# Mutating a nanobody against a MarR family regulator

The binder covers a patch of a MarR family DNA-binding transcriptional regulator from Mucilaginibacter, where aromatic side chains lie among charged loops and an acidic stretch of helix. Every structure and binding outcome described here is computed, not measured.

Target sequence: MNVNESISSQLKRIARLYTRRLSVDLTNLKINGYYEVLLTLYDQKEFLTQKKLSMLLHIDKSRMVNIIYYLTQKGYTYVEQNKLDRREHFVFLSNKGEDIIPLIKSAVLKNNLLLRAGITENEFDSFMTVLSMVENNLLTAL

Starting nanobody: EVQLVESGGGLVQAGGSLRLSCVASGITDGFRNAAWYRQPPGNERDWVATIKNRRGNYADSVKGRFTVSRDNAKNTLYLQMNSLEPEDTATYYCWDSRYSIWGQGTLVTVSS

The two are predicted to dock like this:
């Protein structure tokens, strides 16, 4: 197996394992692994359209629509169409969505601590720095 | 027709306080997701604060000094501004996400 195939496969496997582990901790919430969408809605200070949310998370527009529909059906989000520009759809957390954010953040913290087991603080900081550089290289090449 | 009218601006000394109001007409549910913006003289309109559902968020320049709130029995959005600085001098506008409309604004002048 060459190094480039190992890198791609490893990244995909790590992402799946992380999401699966987190889903175990969040199973009662029935958020179907979409915790990052909920956290992004909570953390962004300004208003988010479905389009902007798609751009921030690098998720295609049609998939984002389906994710928001699912979360809305579970009562965690709602959509407001701009009544003067019907193409603009803002997404918000509901009260129920806001109430679960501390649970999600706690579960993410727990998983991040498990992720760091046996890794020194310097090693992890270097890893996160390199990861950010790789992400930027990919964004620049697009 | 939805209309937003800002009020409560005026001249105030540095360190003083003002409360701005934005009254909505033509909105049946009051404010839910709304914002305050400001336009300093000769400059672009800047974001100040957002109320999203039940949480306020603030630009770094005003955090800790300004508070956004609403009273939907009165169809009114508020901006409480404390510890005002000359840099806060601007025309202040409210904004509602459902309509993307602006009012006429209310002028705040902070003198040193």
């Amino acid at each position: 197996m060459n190094v480039n195939e190992s890198i791609s496969s490893q990244l995909k496997r790590i992402a799946r394992l992380y999401t699966r582990r987190l889903s175990v901790d969040l199973t009662n919430l029935k958020i179907n692994g979409y915790y990052e969408v909920l956290l992004t809605l909570y953390d962004q200070k300004e208003f988010l359209t479905q389009k902007k949310l798609s751009m921030l998370l690098h998720i295609d527009k049609s998939r984002m629509v389906n994710i928001i529909y699912y979360l809305t059906q579970k009562g965690y989000t709602y959509v407001e169409q701009n009544k003067l520009d019907r193409r603009e759809h803002f997404v918000f957390l509901s009260n129920k969505g806001e109430d679960i954010i501390p649970l999600i953040k706690s579960a993410v913290l727990k998983n991040n601590l498990l992720l760091r087991a046996g890794i020194t603080e310097n090693e992890f900081d270097s890893f996160m720095t390199v990861l950010s550089m790789v992400e930027n290289n990919l964004l620049t090449a697009l | 027709e939805v209309q937003l009218v800002e009020s409560g601006g005026g001249l105030v000394q540095a360190g003083g306080s003002l409360r701005l109001s934005c009254v909505a007409s033509g909105i049946t549910d009051g404010f839910r997701n709304a914002a305050w913006y400001r336009q300093p003289p000769g400059n672009e309109r800047d974001w100040v604060a957002t109320i999203k559902n039940r949480r306020g968020n603030y630009a770094d320049s005003v955090k800790g000094r300004f508070t956004v709130s609403r009273d939907n029995a009165k169809n009114t959005l508020y901006l409480q501004m404390n510890s005002l600085e000359p840099e806060d001098t601007a025309t202040y506008y409210c904004w509602d996400s459902r309509y993307s409309i602006w009012g006429q604004g209310t002028l705040v002048t902070v003198s040193s």

Numbering is sequential along each chain and follows no antibody scheme. The nanobody's CDR1 faces the target's Tyr78, Glu80 and Phe92. CDR2 spans from Tyr42 and Phe47 to the helix carrying Asn95, Glu98 and Asp99, while CDR3 runs from Phe47 and Phe90 to the Lys83 loop.

All mutations are in the nanobody. Each variant is compared with the working design, meaning the best so far, initially the starting sequence.

## R54I+R55K

In CDR2, Arg54 forms salt bridges with the target's Glu98 and Asp99 and hydrogen bonds to its Asn95 backbone. Arg55 rests against the target's Tyr42 and bonds to its backbone.

The pair gives a large predicted loss, with no reliable model of the complex. Isoleucine cannot form salt bridges and lysine has fewer hydrogen bond donors than arginine, so either could contribute.

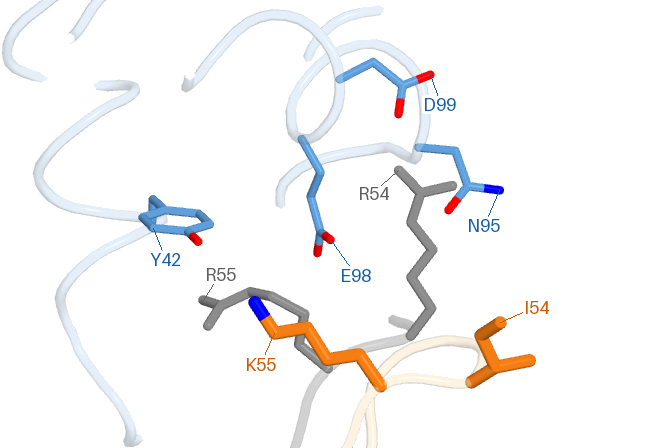
R54I+R55K near Tyr42, Asn95, Glu98 and Asp99, with old side chains gray, new ones orange and target residues blue. Dashes in these pictures mark polar contacts in a single prediction; the description keeps to bonds found in a majority of the models.

## N33F+W95V

Asn33 in CDR1 hydrogen bonds to the target's Tyr78 and Glu80 and touches its Phe47 and Phe92. Trp95 in CDR3 lies against the target's Phe47 and Phe90.

This variant scores far below the working design, and its placement is uncertain. Losing the amide's hydrogen bonds and shrinking the large ring are both plausible causes.

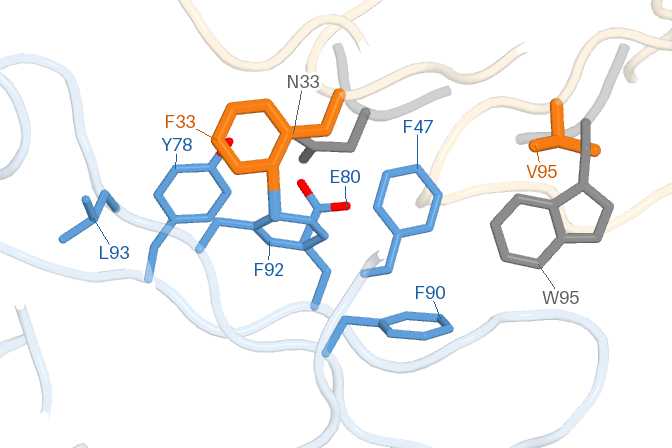
N33F+W95V beside the target's Phe47, Tyr78, Glu80, Phe90 and Phe92.

## R54Q

Here Arg54, partner to the target's Asn95, Glu98 and Asp99, changes alone.

The mutation is predicted to destabilize the complex greatly, leaving no dependable binding geometry. Glutamine is polar but shorter and neutral, suggesting that this acidic patch needs arginine's charge, reach or both.

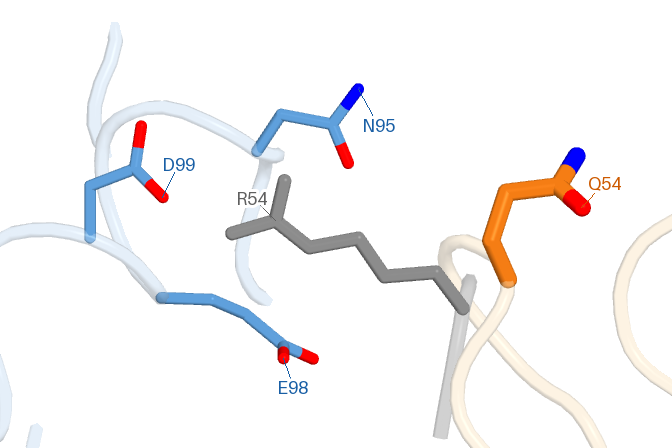
R54Q next to the target's Asn95, Glu98 and Asp99.

## S97T+Y99N

In CDR3, Ser97 touches the target's Phe47 and Phe90 and hydrogen bonds to its Glu80. Tyr99 leans on the target's Lys83.

The predicted effect is positive, and both mutations enter the working design. Thr97 keeps serine's contacts and adds the target's Phe92, plausibly through its extra methyl group. Asn99 only grazes Lys83, whose backbone now bonds to the binder's Ser100 instead of Arg98. Either mutation could explain the gain.

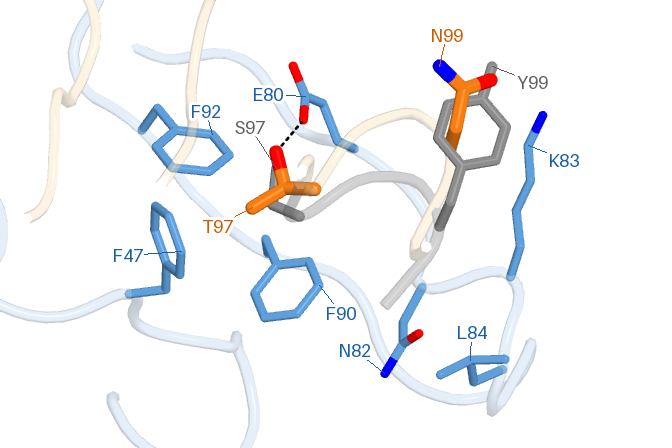
S97T+Y99N near the target's Phe47, Glu80, Lys83, Phe90 and Phe92.

## N57K+R98K

Asn57 in CDR2 sits against the target's Lys45, and Arg98 in CDR3 against its Glu80.

The combination is computed to be unfavorable. Both lysines keep those contacts, and Lys57 adds a hydrogen bond to the target's Tyr42 backbone. However, the binder's Asn33 loses its bond to Glu80, and its Lys52 loses the Glu46 backbone and Phe92. These losses may outweigh the new bond.

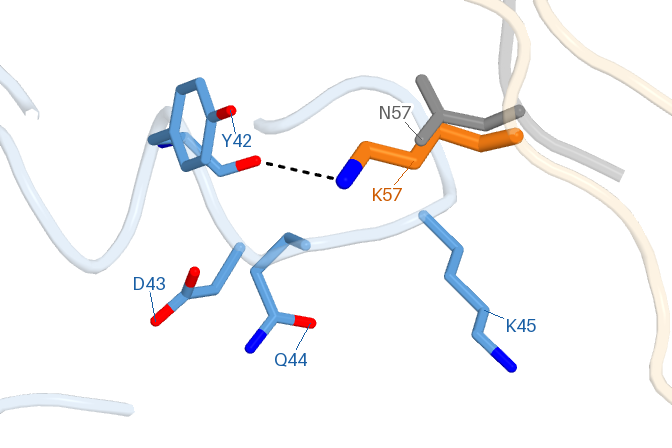
N57K beside the target's Tyr42, Asp43, Gln44 and Lys45.

## I51Y

Ile51 in CDR2 makes only marginal contact with the target's Phe47.

Tyrosine scores below the working design. It is equally peripheral, but the binder's Asn33 and Lys52 lose the same contacts as in the previous variant. The effect therefore seems indirect, perhaps a shift of the loop.

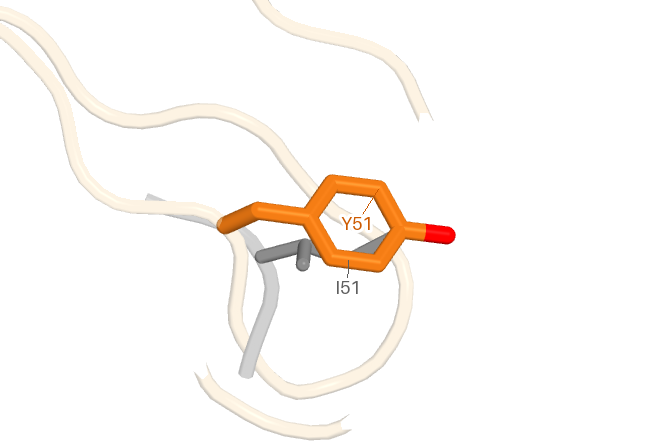
I51Y, with no target residue close enough to be drawn.

## N53W+S100F

Asn53 in CDR2 hydrogen bonds to the target's Asn95 and Glu98. Ser100 in CDR3 bonds to the target's Asn82 and Lys83 backbone and touches its Leu84.

The result is a large predicted loss, without a trustworthy pose. Two small polar residues become bulky aromatics, and crowding at either site could be responsible.

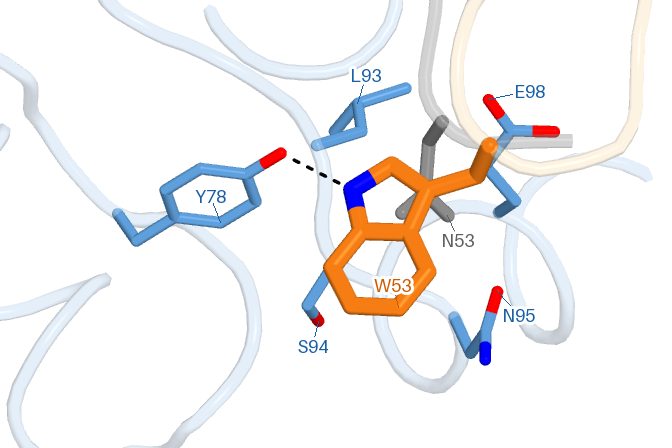
N53W near the target's Tyr78, Asn95 and Glu98.

## T50Y

Thr50 in CDR2 rests on the target's Phe47.

Tyrosine is computed to be strongly unfavorable, and the nanobody no longer docks convincingly. Pairing two aromatic rings can be attractive, but this space is probably too tight for it.

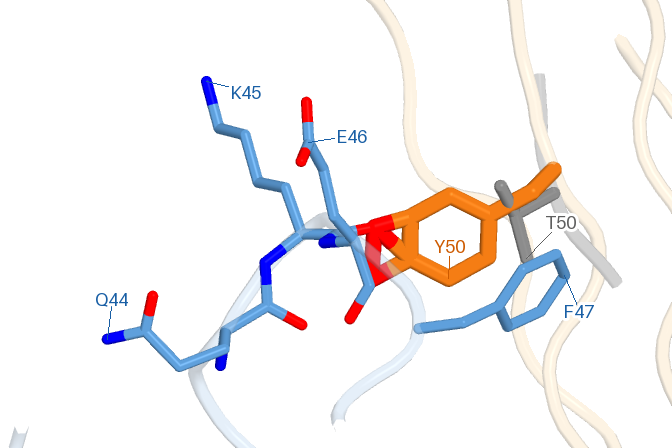
T50Y beside the target's Gln44, Lys45, Glu46 and Phe47.

## A35V+R54K

Ala35 in CDR1 touches the target's Phe47, while Arg54 engages its Asn95, Glu98 and Asp99.

This variant scores far below the working design. Val35 still touches Phe47, but Lys54 holds no lasting target contact, and the binder's Asn53 loses its bond to Asn95. Although valine may contribute, the missing salt bridges suggest that charge alone cannot replace arginine's long, forked side chain.

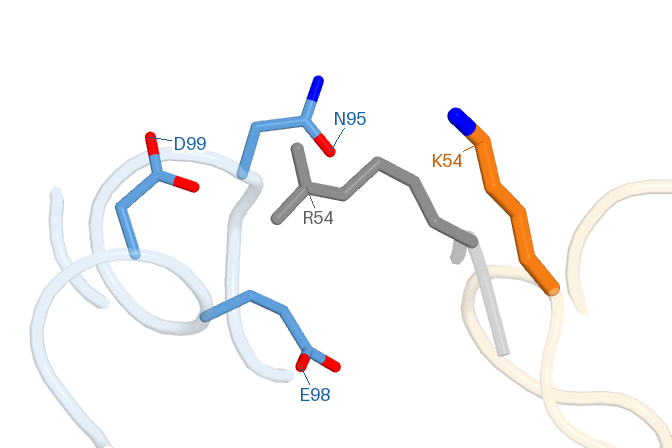
R54K facing the target's Asn95, Glu98 and Asp99.

## G56P+Y58G

In CDR2, Gly56 has no persistent target contact, and Tyr58 just brushes the target's Lys45.

Together the mutations are predicted to stabilize the complex, and both are carried forward. The contacts are unchanged and do not explain the gain. Proline restricts a backbone and glycine frees it, so loop shape is one possibility.

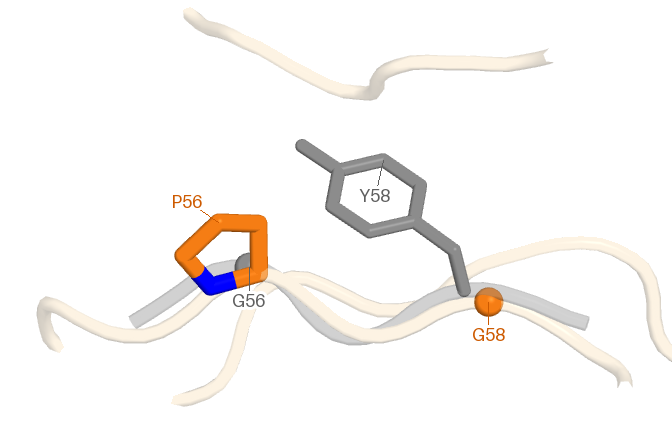
G56P+Y58G, with no target residue near enough to be drawn.

## I51F

Ile51, still at the fringe of the target's Phe47, now becomes phenylalanine.

The predicted effect is neutral, so isoleucine stays. Phe51 hardly touches the target, though the binder's Asn53 gains a hydrogen bond to Tyr78. Since a ring is tolerated, the earlier loss with tyrosine may involve its hydroxyl.

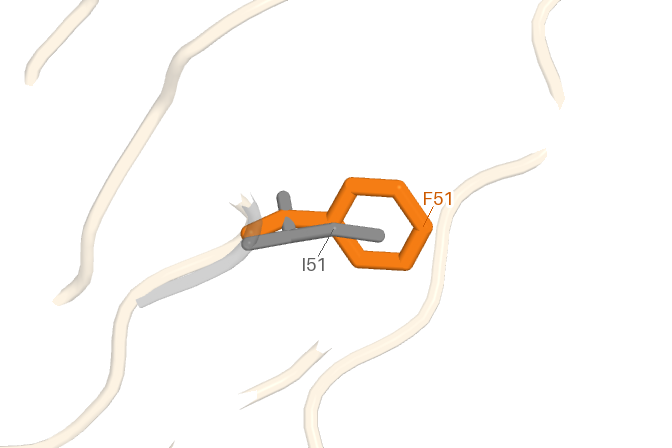
I51F, with no target residue within drawing range.

## I51V+N53G

This variant shortens the peripheral Ile51 and removes the Asn53 side chain, which bonds to the target's Asn95 and Glu98.

It scores about level with the working design and is not adopted. Val51 remains peripheral, and Gly53 only skims Glu98. The binder's Arg32 picks up a bond to Asn95, possibly compensating, while its Asp60 loses a salt bridge with Lys45. Asn53's bonds appear dispensable in this combination.

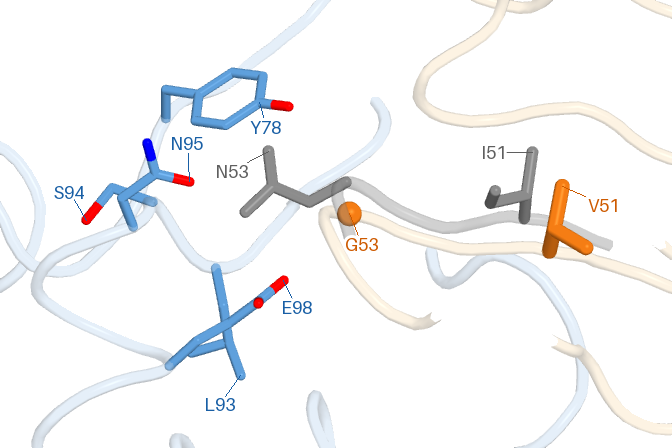
I51V+N53G with the target's Tyr78, Asn95 and Glu98.

## A34G+T97A

Ala34 in CDR1 scarcely reaches the target's Phe47, and Thr97 now lies against its Phe90 and Phe92.

No clear change is predicted, so the working design stands. Gly34 remains marginal, while Ala97 trades threonine's partners for Phe47. Position 97 apparently accepts more than one small side chain.

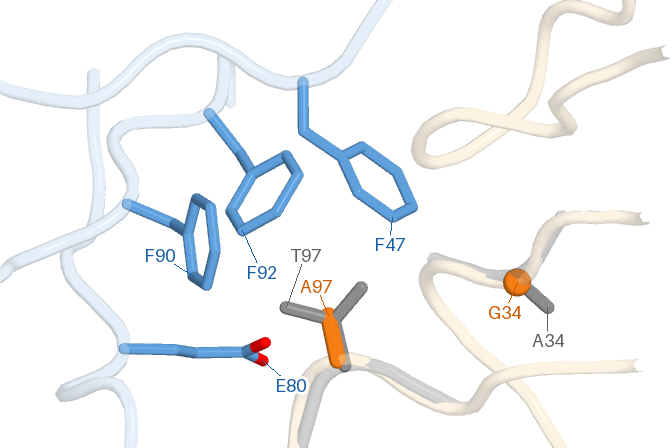
A34G+T97A near the target's Phe47, Glu80, Phe90 and Phe92.

## T50I

Thr50, in contact with the target's Phe47, changes to isoleucine.

This brings a predicted gain and joins the working design. Ile50 keeps Phe47 and adds the target's Glu46, which the binder's Lys52 now also presses against. Isoleucine is branched like threonine but slightly larger and nonpolar, so it probably fills space that cannot accommodate tyrosine.

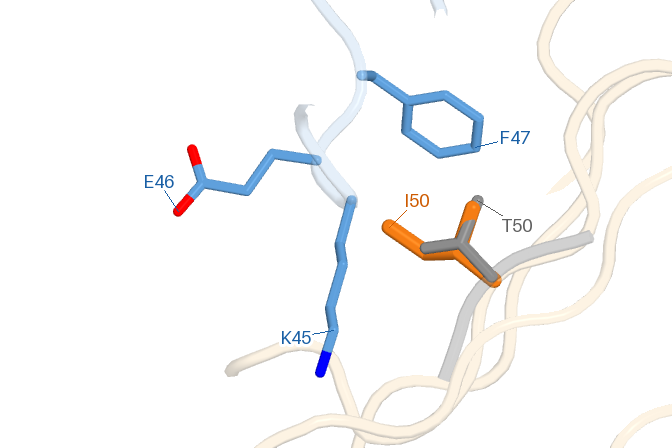
T50I beside the target's Lys45, Glu46 and Phe47.

## A35L+S100T

Ala35 touches the target's Phe47, and Ser100 lies against its Lys83, bonding to that residue's backbone.

The predicted effect is negative, and neither mutation is kept. Leu35 still meets Phe47, but Thr100 loses the hydrogen bond, and the binder's Arg98 loses its backbone bond to Glu80. Added bulk at either position may displace CDR3.

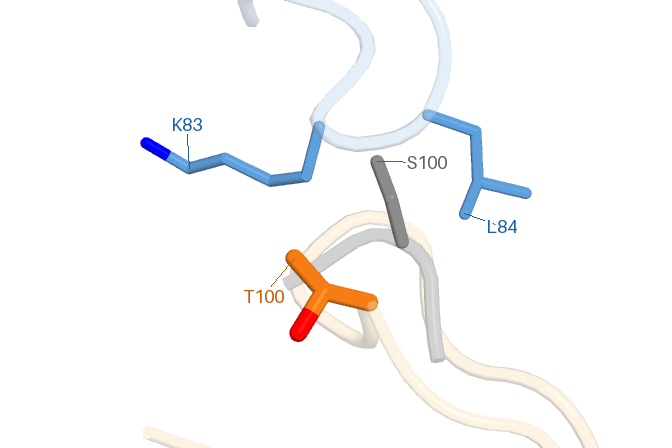
S100T near the target's Lys83 and Leu84, with the old binder overlaid on the new pose.

## The resulting design

The best design carries T50I+G56P+Y58G+S97T+Y99N. It scores far above the starting nanobody, with a confidently predicted interface.

Final sequence: EVQLVESGGGLVQAGGSLRLSCVASGITDGFRNAAWYRQPPGNERDWVAIIKNRRPNGADSVKGRFTVSRDNAKNTLYLQMNSLEPEDTATYYCWDTRNSIWGQGTLVTVSS

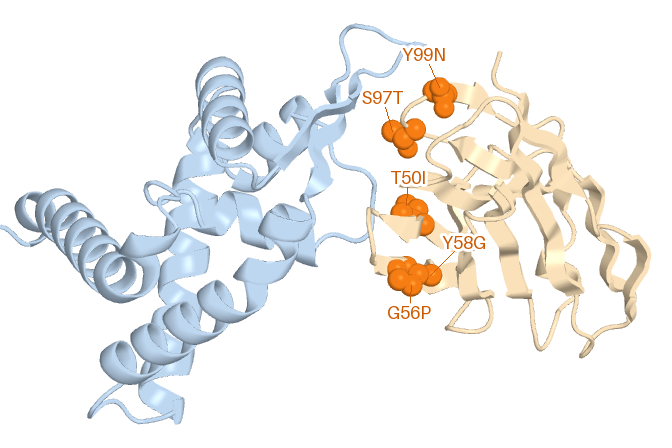
The final complex, with the target pale blue, the binder pale orange and mutated side chains as orange spheres.

## What this target wants from a binder

The predictions most clearly favor arginine at binder position 54, facing the target's Glu98 and Asp99. Every variant replacing it shows a large predicted loss.

Against the target's Phe47, they favor a medium, branched hydrophobe such as Ile50, and disfavor tyrosine there. Position 97 suits a small residue beside the target's phenylalanines.

In the final model, the binder's Asn33 bonds to Tyr78 and Glu80, Lys52 to the backbone of Leu41, Gln44 and Glu46, and Arg55 to the Tyr42 backbone and Glu98. Its Trp95 covers Phe47, and Ser100 holds the Lys83 backbone. These look worth keeping, although none is tested alone.

Paired variants also argue tentatively against enlarging binder positions 35, 53 and 100. Away from the main contacts, the models favor Pro56 with Gly58 and disfavor Tyr51, so loop residues can matter while hardly touching the target.